# Shaping a nanobody against a Bacillota ubiquitin-like domain

The target is a ubiquitin-like domain-containing protein from Bacillota, possibly just one domain of it. The site combines an exposed β-strand edge, the loop that follows it and one face of the neighbouring helix.

Target sequence: MEKISVTVKIPALGNTYEFIIPNNMSIGNVQNLIIRILNSEYGISNKCTDVTLFDMSDNTALRLECSCAQLGISDGAKLLLI

Starting nanobody (VHH): QVQLVESGGGLVQPGGSLRLSCAASGFTFSKGAMNWVRQPPGKGLEWVSDISSSGSSATYVDSVEGRFTIIRDNDKKMVYLQMTSLKTEDTAVYYCAKDYYDRGKFGLDHEGQGTQVTVSS

Here is the predicted structure of the unmutated complex.
Amino acid sequence: MEKISVTVKIPALGNTYEFIIPNNMSIGNVQNLIIRILNSEYGISNKCTDVTLFDMSDNTALRLECSCAQLGISDGAKLLLI
Amino acid sequence: QVQLVESGGGLVQPGGSLRLSCAASGFTFSKGAMNWVRQPPGKGLEWVSDISSSGSSATYVDSVEGRFTIIRDNDKKMVYLQMTSLKTEDTAVYYCAKDYYDRGKFGLDHEGQGTQVTVSS
Repeated sequence: MEKISVTVKIPALGNTYEFIIPNNMSIGNVQNLIIRILNSEYGISNKCTDVTLFDMSDNTALRLECSCAQLGISDGAKLLLI
Repeated sequence: QVQLVESGGGLVQPGGSLRLSCAASGFTFSKGAMNWVRQPPGKGLEWVSDISSSGSSATYVDSVEGRFTIIRDNDKKMVYLQMTSLKTEDTAVYYCAKDYYDRGKFGLDHEGQGTQVTVSS
């Protein structure tokens, strides 16, 4: 399983987090994984609803059905979850 | 060294049931959430389910909710996935994974070869 490290800025939480994720996981699954992990660590479930993941390099919304590999999102990418 | 070994896969007909097992070693099993993920043929990895360290809380992807149940046994260091009402779209290699945390990095760890589930008439 190939994994990449991404930085995710989450303004609702006032912070930026680093995640190691499989590059063949769909963006929809990555969003759910991020929210689940942060909820387990910090109890955030009611702050991160109806979110979208963006590529900060070009401000495009990431398509939920595509993986990071399919979208060309590589190790060290900077993402925004709003 | 973290080791996760999946088993219990097989060939079943639609509507059938299977119980997957995951044997864990090499870490403090009772202190971490556990996950099932799957990779359907020709598709990307999909998160399926997780269970809290105590076993008191479980979540599921919408497509399996009501059909799959994740269970853990901290004494035996086992995670299970009870699958019922299986559909052809559940065909995948299933992997057991633990949450990963190292120095402010989060992630999902995955160690085994997985176990093949094939749902076909």

Numbering runs sequentially along each chain and follows no antibody scheme. However believable they look, all structures and binding effects here are computed rather than measured.

In the starting model, the binder's CDR3 loop lies along the strand edge, where its F106 makes backbone hydrogen bonds with target E18 and I20. In the binder's framework, L45 rests against target M1, P22, N24 and M25, while N35, W47 and D50 gather around target R36.

Each mutant is built on the baseline, meaning the best design so far, and compared with it. Substitutions are always in the binder.

## CDR3 along the strand edge

The first mutant is A33D/K105V. Binder A33 only grazes target R36, while K105 lies against target E18 and I20 and forms a salt bridge with E18. Predicted binding is essentially unchanged, and the starting design stays the baseline. The aspartate hydrogen-bonds to target S40, and the valine keeps the packing without the salt bridge. A gain may offset a loss, or neither may matter much.

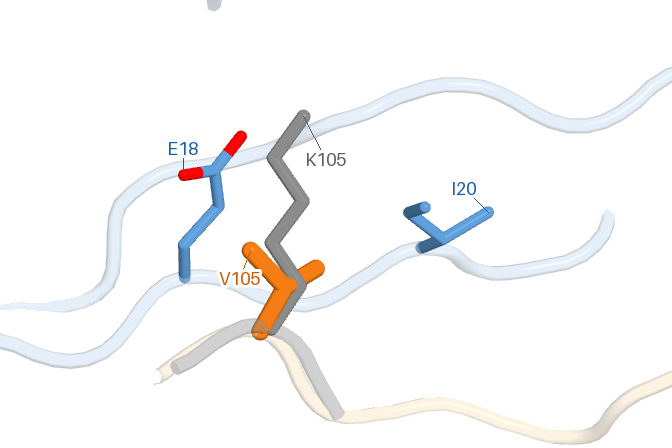
K105V beside target E18 and I20, with the old side chain gray, the new one orange and target residues blue. Each close-up shows one of several predicted models, with close polar atoms joined by dashes; only those that persist from model to model count as bonds in the text.

G104L/L108I replaces a glycine that brushes target E18 and a leucine that sits against target L33. This mutant is expected to be a stronger binder and becomes the baseline. Binder L104 now covers target N15 and Y17, and I108 meets target P22. Their backbones also hydrogen-bond to target E18 and I20, respectively. Longer pairing along the strand edge is a plausible reason, though neither substitution is tested alone.

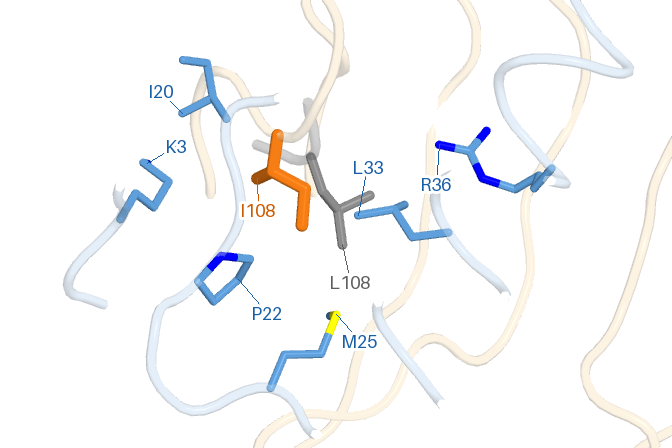
L108I among target I20, P22, M25 and L33.

K31D/L104G/K105I/F106I alters three consecutive CDR3 residues plus K31, which has no lasting target contact. Binder L104 and K105 lie along the strand, and F106 nestles among target Y17, F19, I37 and E41. The predicted effect is strongly negative, and the mutant is dropped. No reliable bound arrangement emerges, so its contacts are unknown. A flexible glycine and the loss of the aromatic ring could both loosen the loop's fit.

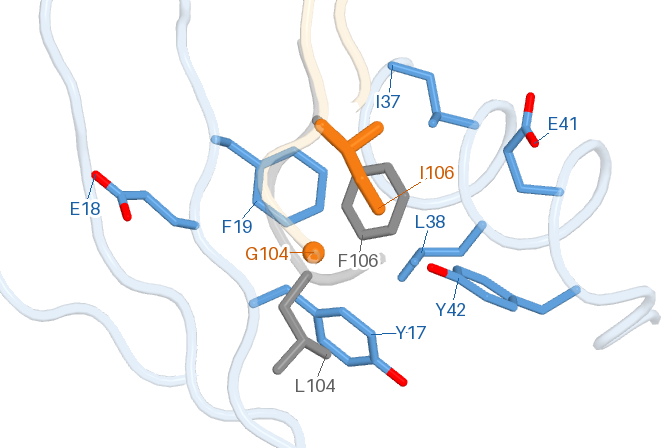
F106I and L104G near target Y17, E18, F19 and I37.

L104D puts a charge in place of the leucine that covers target N15 and Y17 and pairs with the E18 backbone. By the score it is about level, so leucine stays. The aspartate only skims target E18, while binder W47 gains a backbone hydrogen bond to target N29. This tolerance hints that L108I matters more in the earlier pair, although the new framework bond could be compensating.

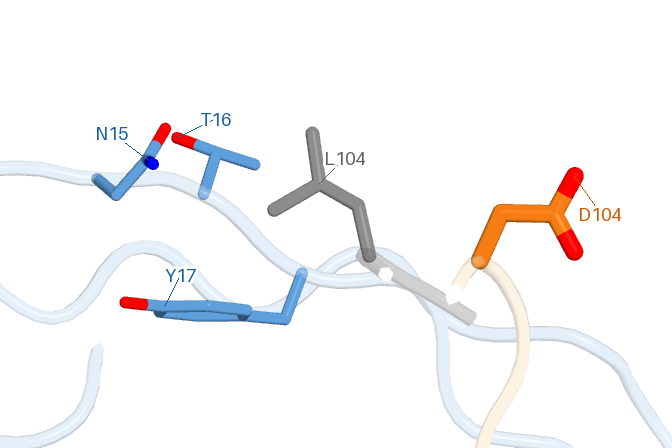
L104D next to target N15, T16 and Y17.

Y100R/F106M/G107H/D109S changes the phenylalanine along with Y100, which leans on target I20. Binder G107 has only glancing contact with target I20 and I37, as D109 does with target K3. The result is a far poorer predicted binder. The model cannot place it with confidence. Removing two aromatic rings while enlarging a glycine may spoil the fit, but these effects cannot be separated.

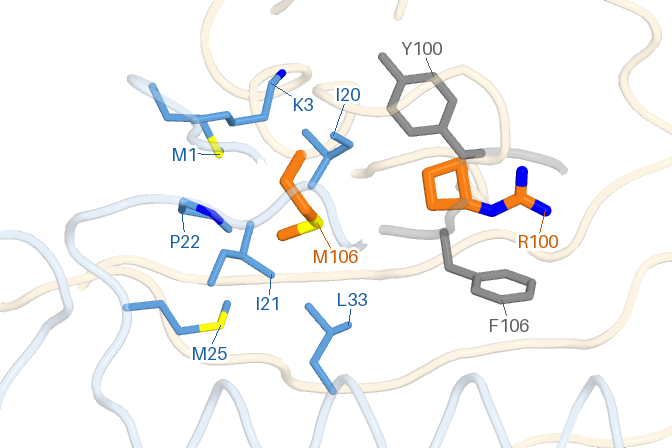
F106M and Y100R laid onto the earlier design's pose, with target M1, K3, I20 and P22.

D109Y changes only the aspartate that lightly touches target K3. It is predicted to impair binding and is set aside. The binding geometry becomes uncertain, which so faint a contact does not readily explain. Binder D109 forms a salt bridge with target K3 in the starting model, so its charge may help, or it may support the loop's shape.

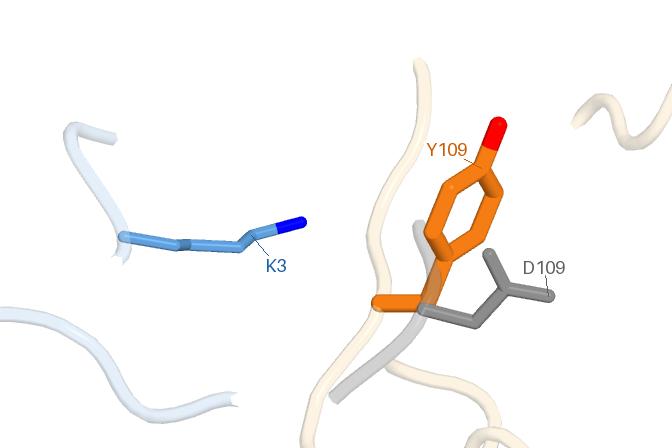
D109Y beside target K3.

F106P/D109T replaces that same aspartate and the phenylalanine whose backbone pairs with target E18 and I20. This mutant is far inferior by the score. It yields no dependable complex. Proline lacks both the aromatic ring and a backbone NH to donate to the strand, making it a likely culprit, though the threonine may contribute.

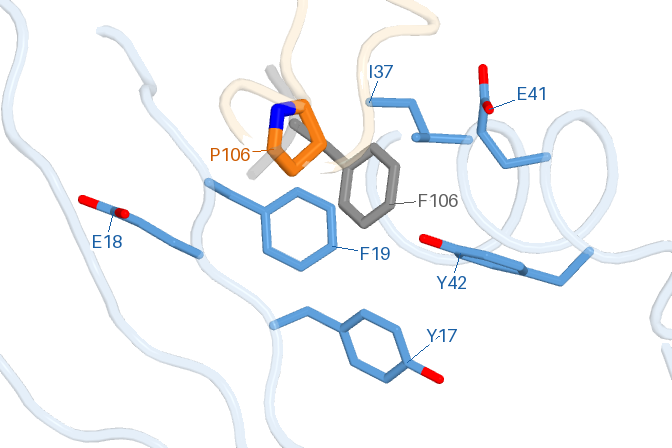
F106P among target Y17, F19, I37 and E41.

L104S/K105P/F106Y/G107A rewrites the stretch that runs past target N15, Y17, E18 and I20. Binding is predicted to be much weaker, and the baseline holds. With no trustworthy placement, the cause is a guess: proline could disrupt the pairing, and the extra hydroxyl or methyl could crowd the interface.

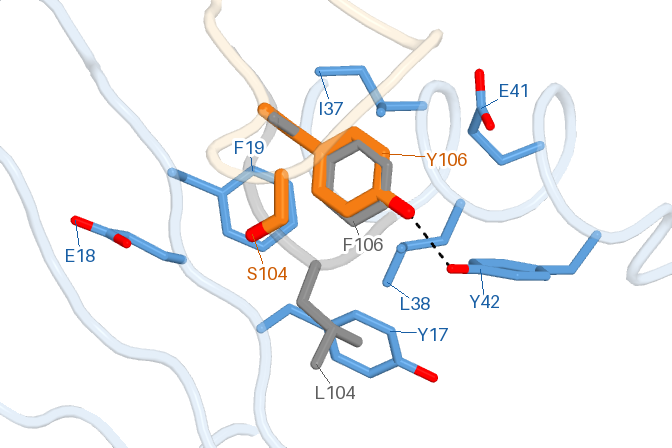
F106Y and L104S with target Y17, E18, F19 and Y42.

L104G/I108P removes the side chain covering target N15 and Y17, along with the isoleucine that touches target P22 and pairs with I20. The predicted effect is large and negative. Again the model finds no convincing way to dock it. Since the starting design docks with glycine at 104, suspicion falls on the proline, which cannot donate a backbone hydrogen bond.

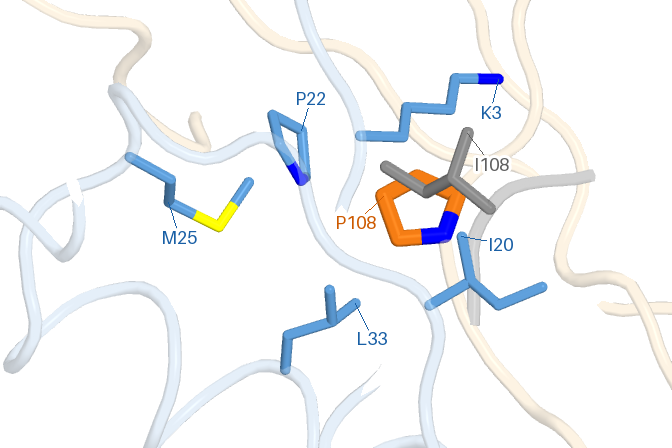
I108P near target K3, I20, P22 and L33.

## The helix face and the groove beside it

Y101R replaces a tyrosine that makes no consistent contact with the target. The substitution is predicted to improve binding and is carried forward. Binder R101 forms a salt bridge with target E41, and binder I108 picks up contact with target L33. A long, positive side chain apparently lets an idle position reach the acidic residue on the helix.

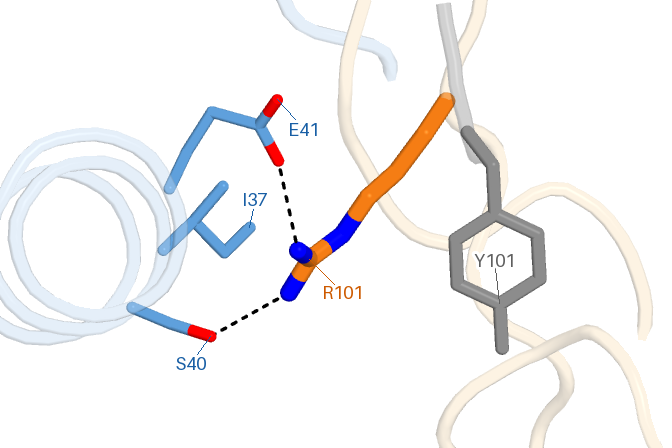
Y101R beside target I37, S40 and E41.

Y100Q/R101H/L104K/G107W changes that arginine, the residues resting on target I20 and on N15 and Y17, and the glycine close to target I20 and I37. This mutant is expected to be a much weaker binder. Its position on the target is unresolved. Tryptophan may not fit where glycine sits, and a mostly neutral histidine would be a poor partner for target E41.

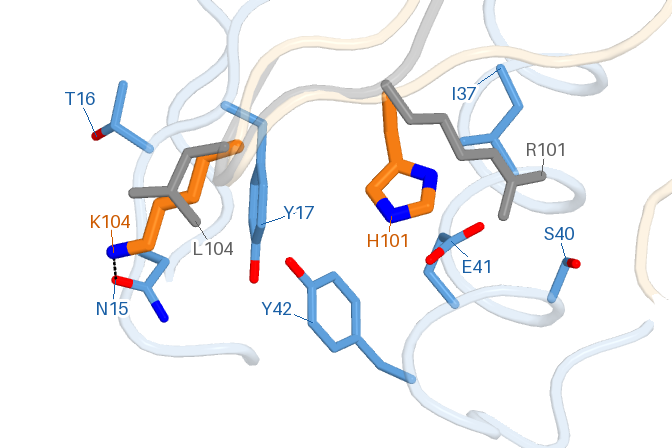
L104K and R101H with target N15, Y17, S40 and E41.

R101N changes just the residue bridging to target E41. It is inferior by the score, so arginine remains. Asparagine still hydrogen-bonds to target E41, but the charge pairing is gone, and binder E111 loses its hydrogen bond to the target M1 backbone. A neutral polar contact seems not to replace a positive charge here.

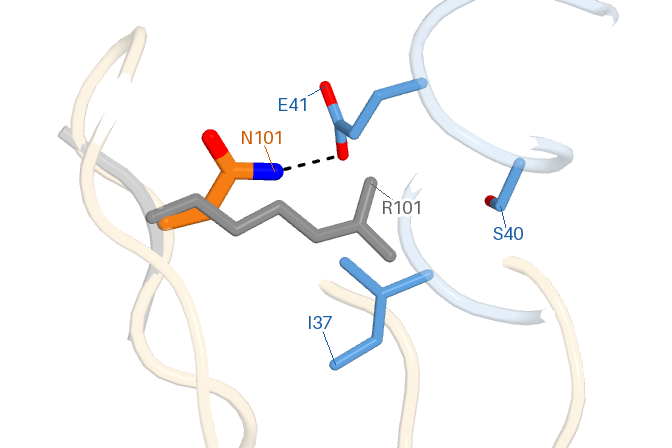
R101N near target I37, S40 and E41.

In T59I/L104V/K105A/G107V, the original threonine grazes target R36, the leucine covers target N15 and Y17, the lysine bridges to target E18, and the glycine skims target I20 and I37. The combination is predicted to impair binding severely. No credible complex is available to inspect. Every mutant that enlarges binder G107 fares very poorly, suggesting tight space or a backbone shape that needs glycine, but each carries other substitutions too.

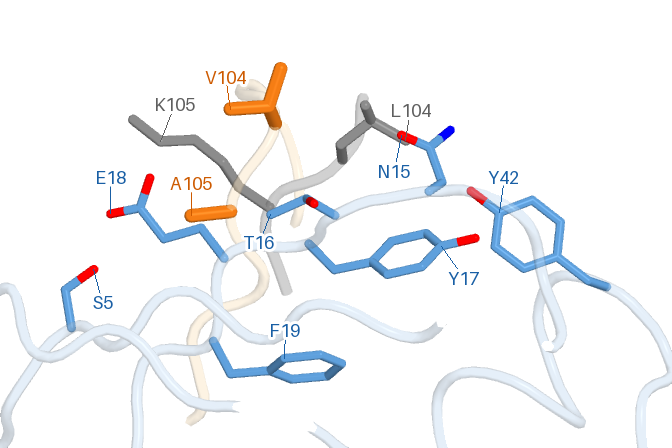
L104V and K105A laid onto the earlier design's pose, with target N15, Y17, E18 and F19.

F106L alters only the ring that, in this baseline, contacts target Y17 and F19 on the strand and I37, L38, E41 and Y42 on the helix. It gives a poorer predicted binder and is not kept. Leucine preserves the backbone pairing but loses target Y17, L38 and Y42. Elsewhere, binder R103 gains a backbone hydrogen bond to target Y42, and binder I108 reaches target K3. The smaller side chain probably leaves the groove underfilled.

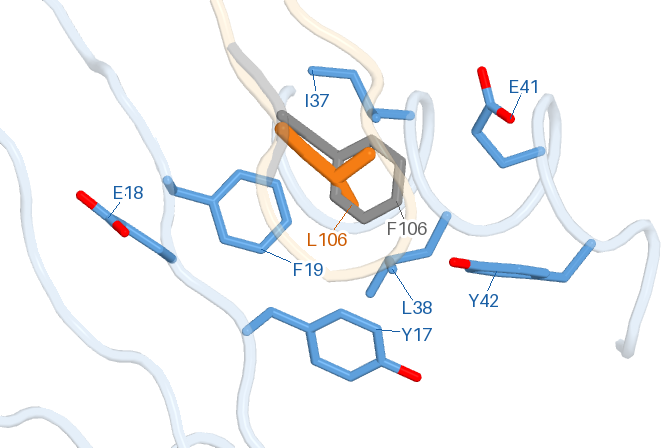
F106L among target Y17, F19, I37, L38 and Y42.

## The framework and CDR3 around the helix

N35R/T59S/R101K/L104Y spans both regions. Binder N35 has no persistent contact in this baseline, T59 brushes target R36, R101 bridges to target E41, and L104 covers target N15 and Y17. The mutant is superior by the score, and all four substitutions enter the baseline. Binder K101 keeps the salt bridge and also lies against target E41, while Y104 preserves the leucine's contacts. Binder R35 only grazes target L33 and I37, S59 still brushes target R36, and F106 loses target L38. A better-fitting lysine or a broader aromatic surface could explain the gain, but no substitution can be singled out.

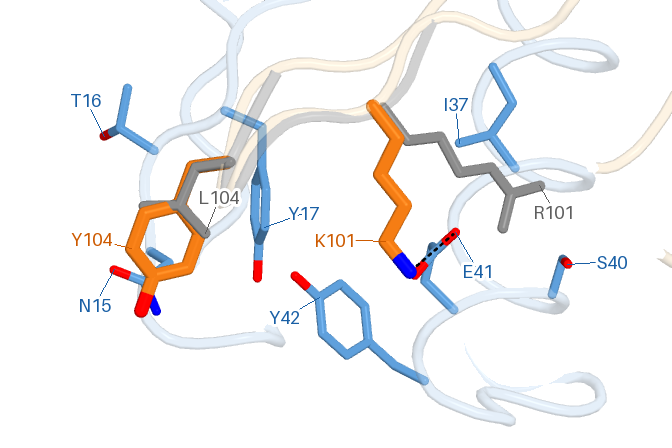
L104Y and R101K with target N15, Y17, S40 and E41.

S59D/F106H replaces the serine near target R36 and the ring seated among target Y17, F19, I37, E41 and Y42. The predicted effect is negative, leaving the baseline as it is. Binder D59 gains a salt bridge with target R36, while H106 keeps the backbone pairing but loses target Y17 and Y42. Binder K101 also lets go of target E41, and binder L45 loses its hydrogen bond to target N29. New contacts from binder W47, R103 and I108 accompany these losses. The likeliest reading is that a smaller, more polar ring in the groove costs more than the additions repay.

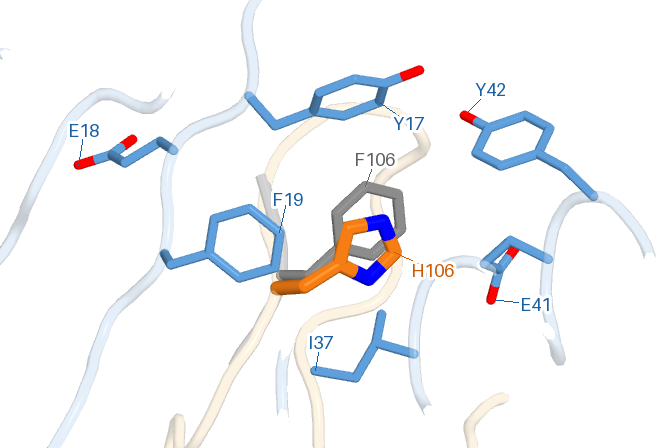
F106H among target Y17, F19, I37, E41 and Y42.

## The interface as a whole

The best design carries N35R/T59S/Y101K/G104Y/L108I relative to the start. It is a far better predicted binder, and its interface is modelled with confidence.

Final sequence: QVQLVESGGGLVQPGGSLRLSCAASGFTFSKGAMRWVRQPPGKGLEWVSDISSSGSSASYVDSVEGRFTIIRDNDKKMVYLQMTSLKTEDTAVYYCAKDYKDRYKFGIDHEGQGTQVTVSS

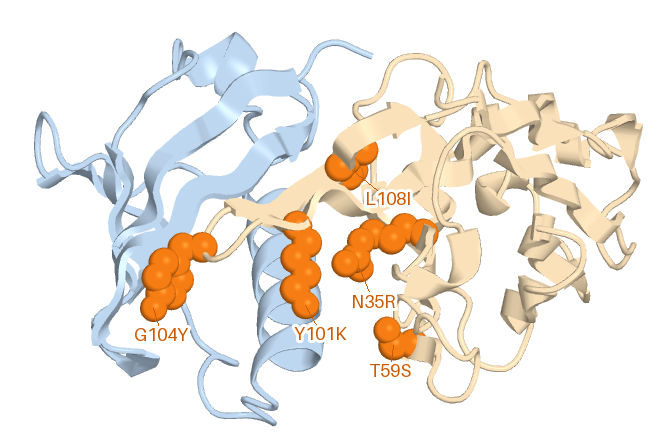
The whole final complex, with the target pale blue, the binder pale orange and side chains that differ from the start as orange spheres.

The predictions favor a CDR3 that pairs its backbone with target E18 and I20 through binder positions 104, 106 and 108. They prefer phenylalanine at 106 to fill the groove between strand and helix, and lysine or arginine at 101 to meet target E41. Isoleucine at 108 accompanies the longer pairing. Position 104 is more forgiving: tyrosine or leucine covers target N15 and Y17, yet aspartate is tolerated.

Around this core, the best model keeps binder L45 against the target loop, W47 on target R36, Y100 on target I20, and K105 and E111 paired with target E18 and K3, respectively.

The predictions argue against smaller side chains at binder 106, a neutral residue at 101 and tyrosine at 109. Proline in the paired stretch and anything larger than glycine at 107 also look best avoided, although that evidence comes only from combined substitutions.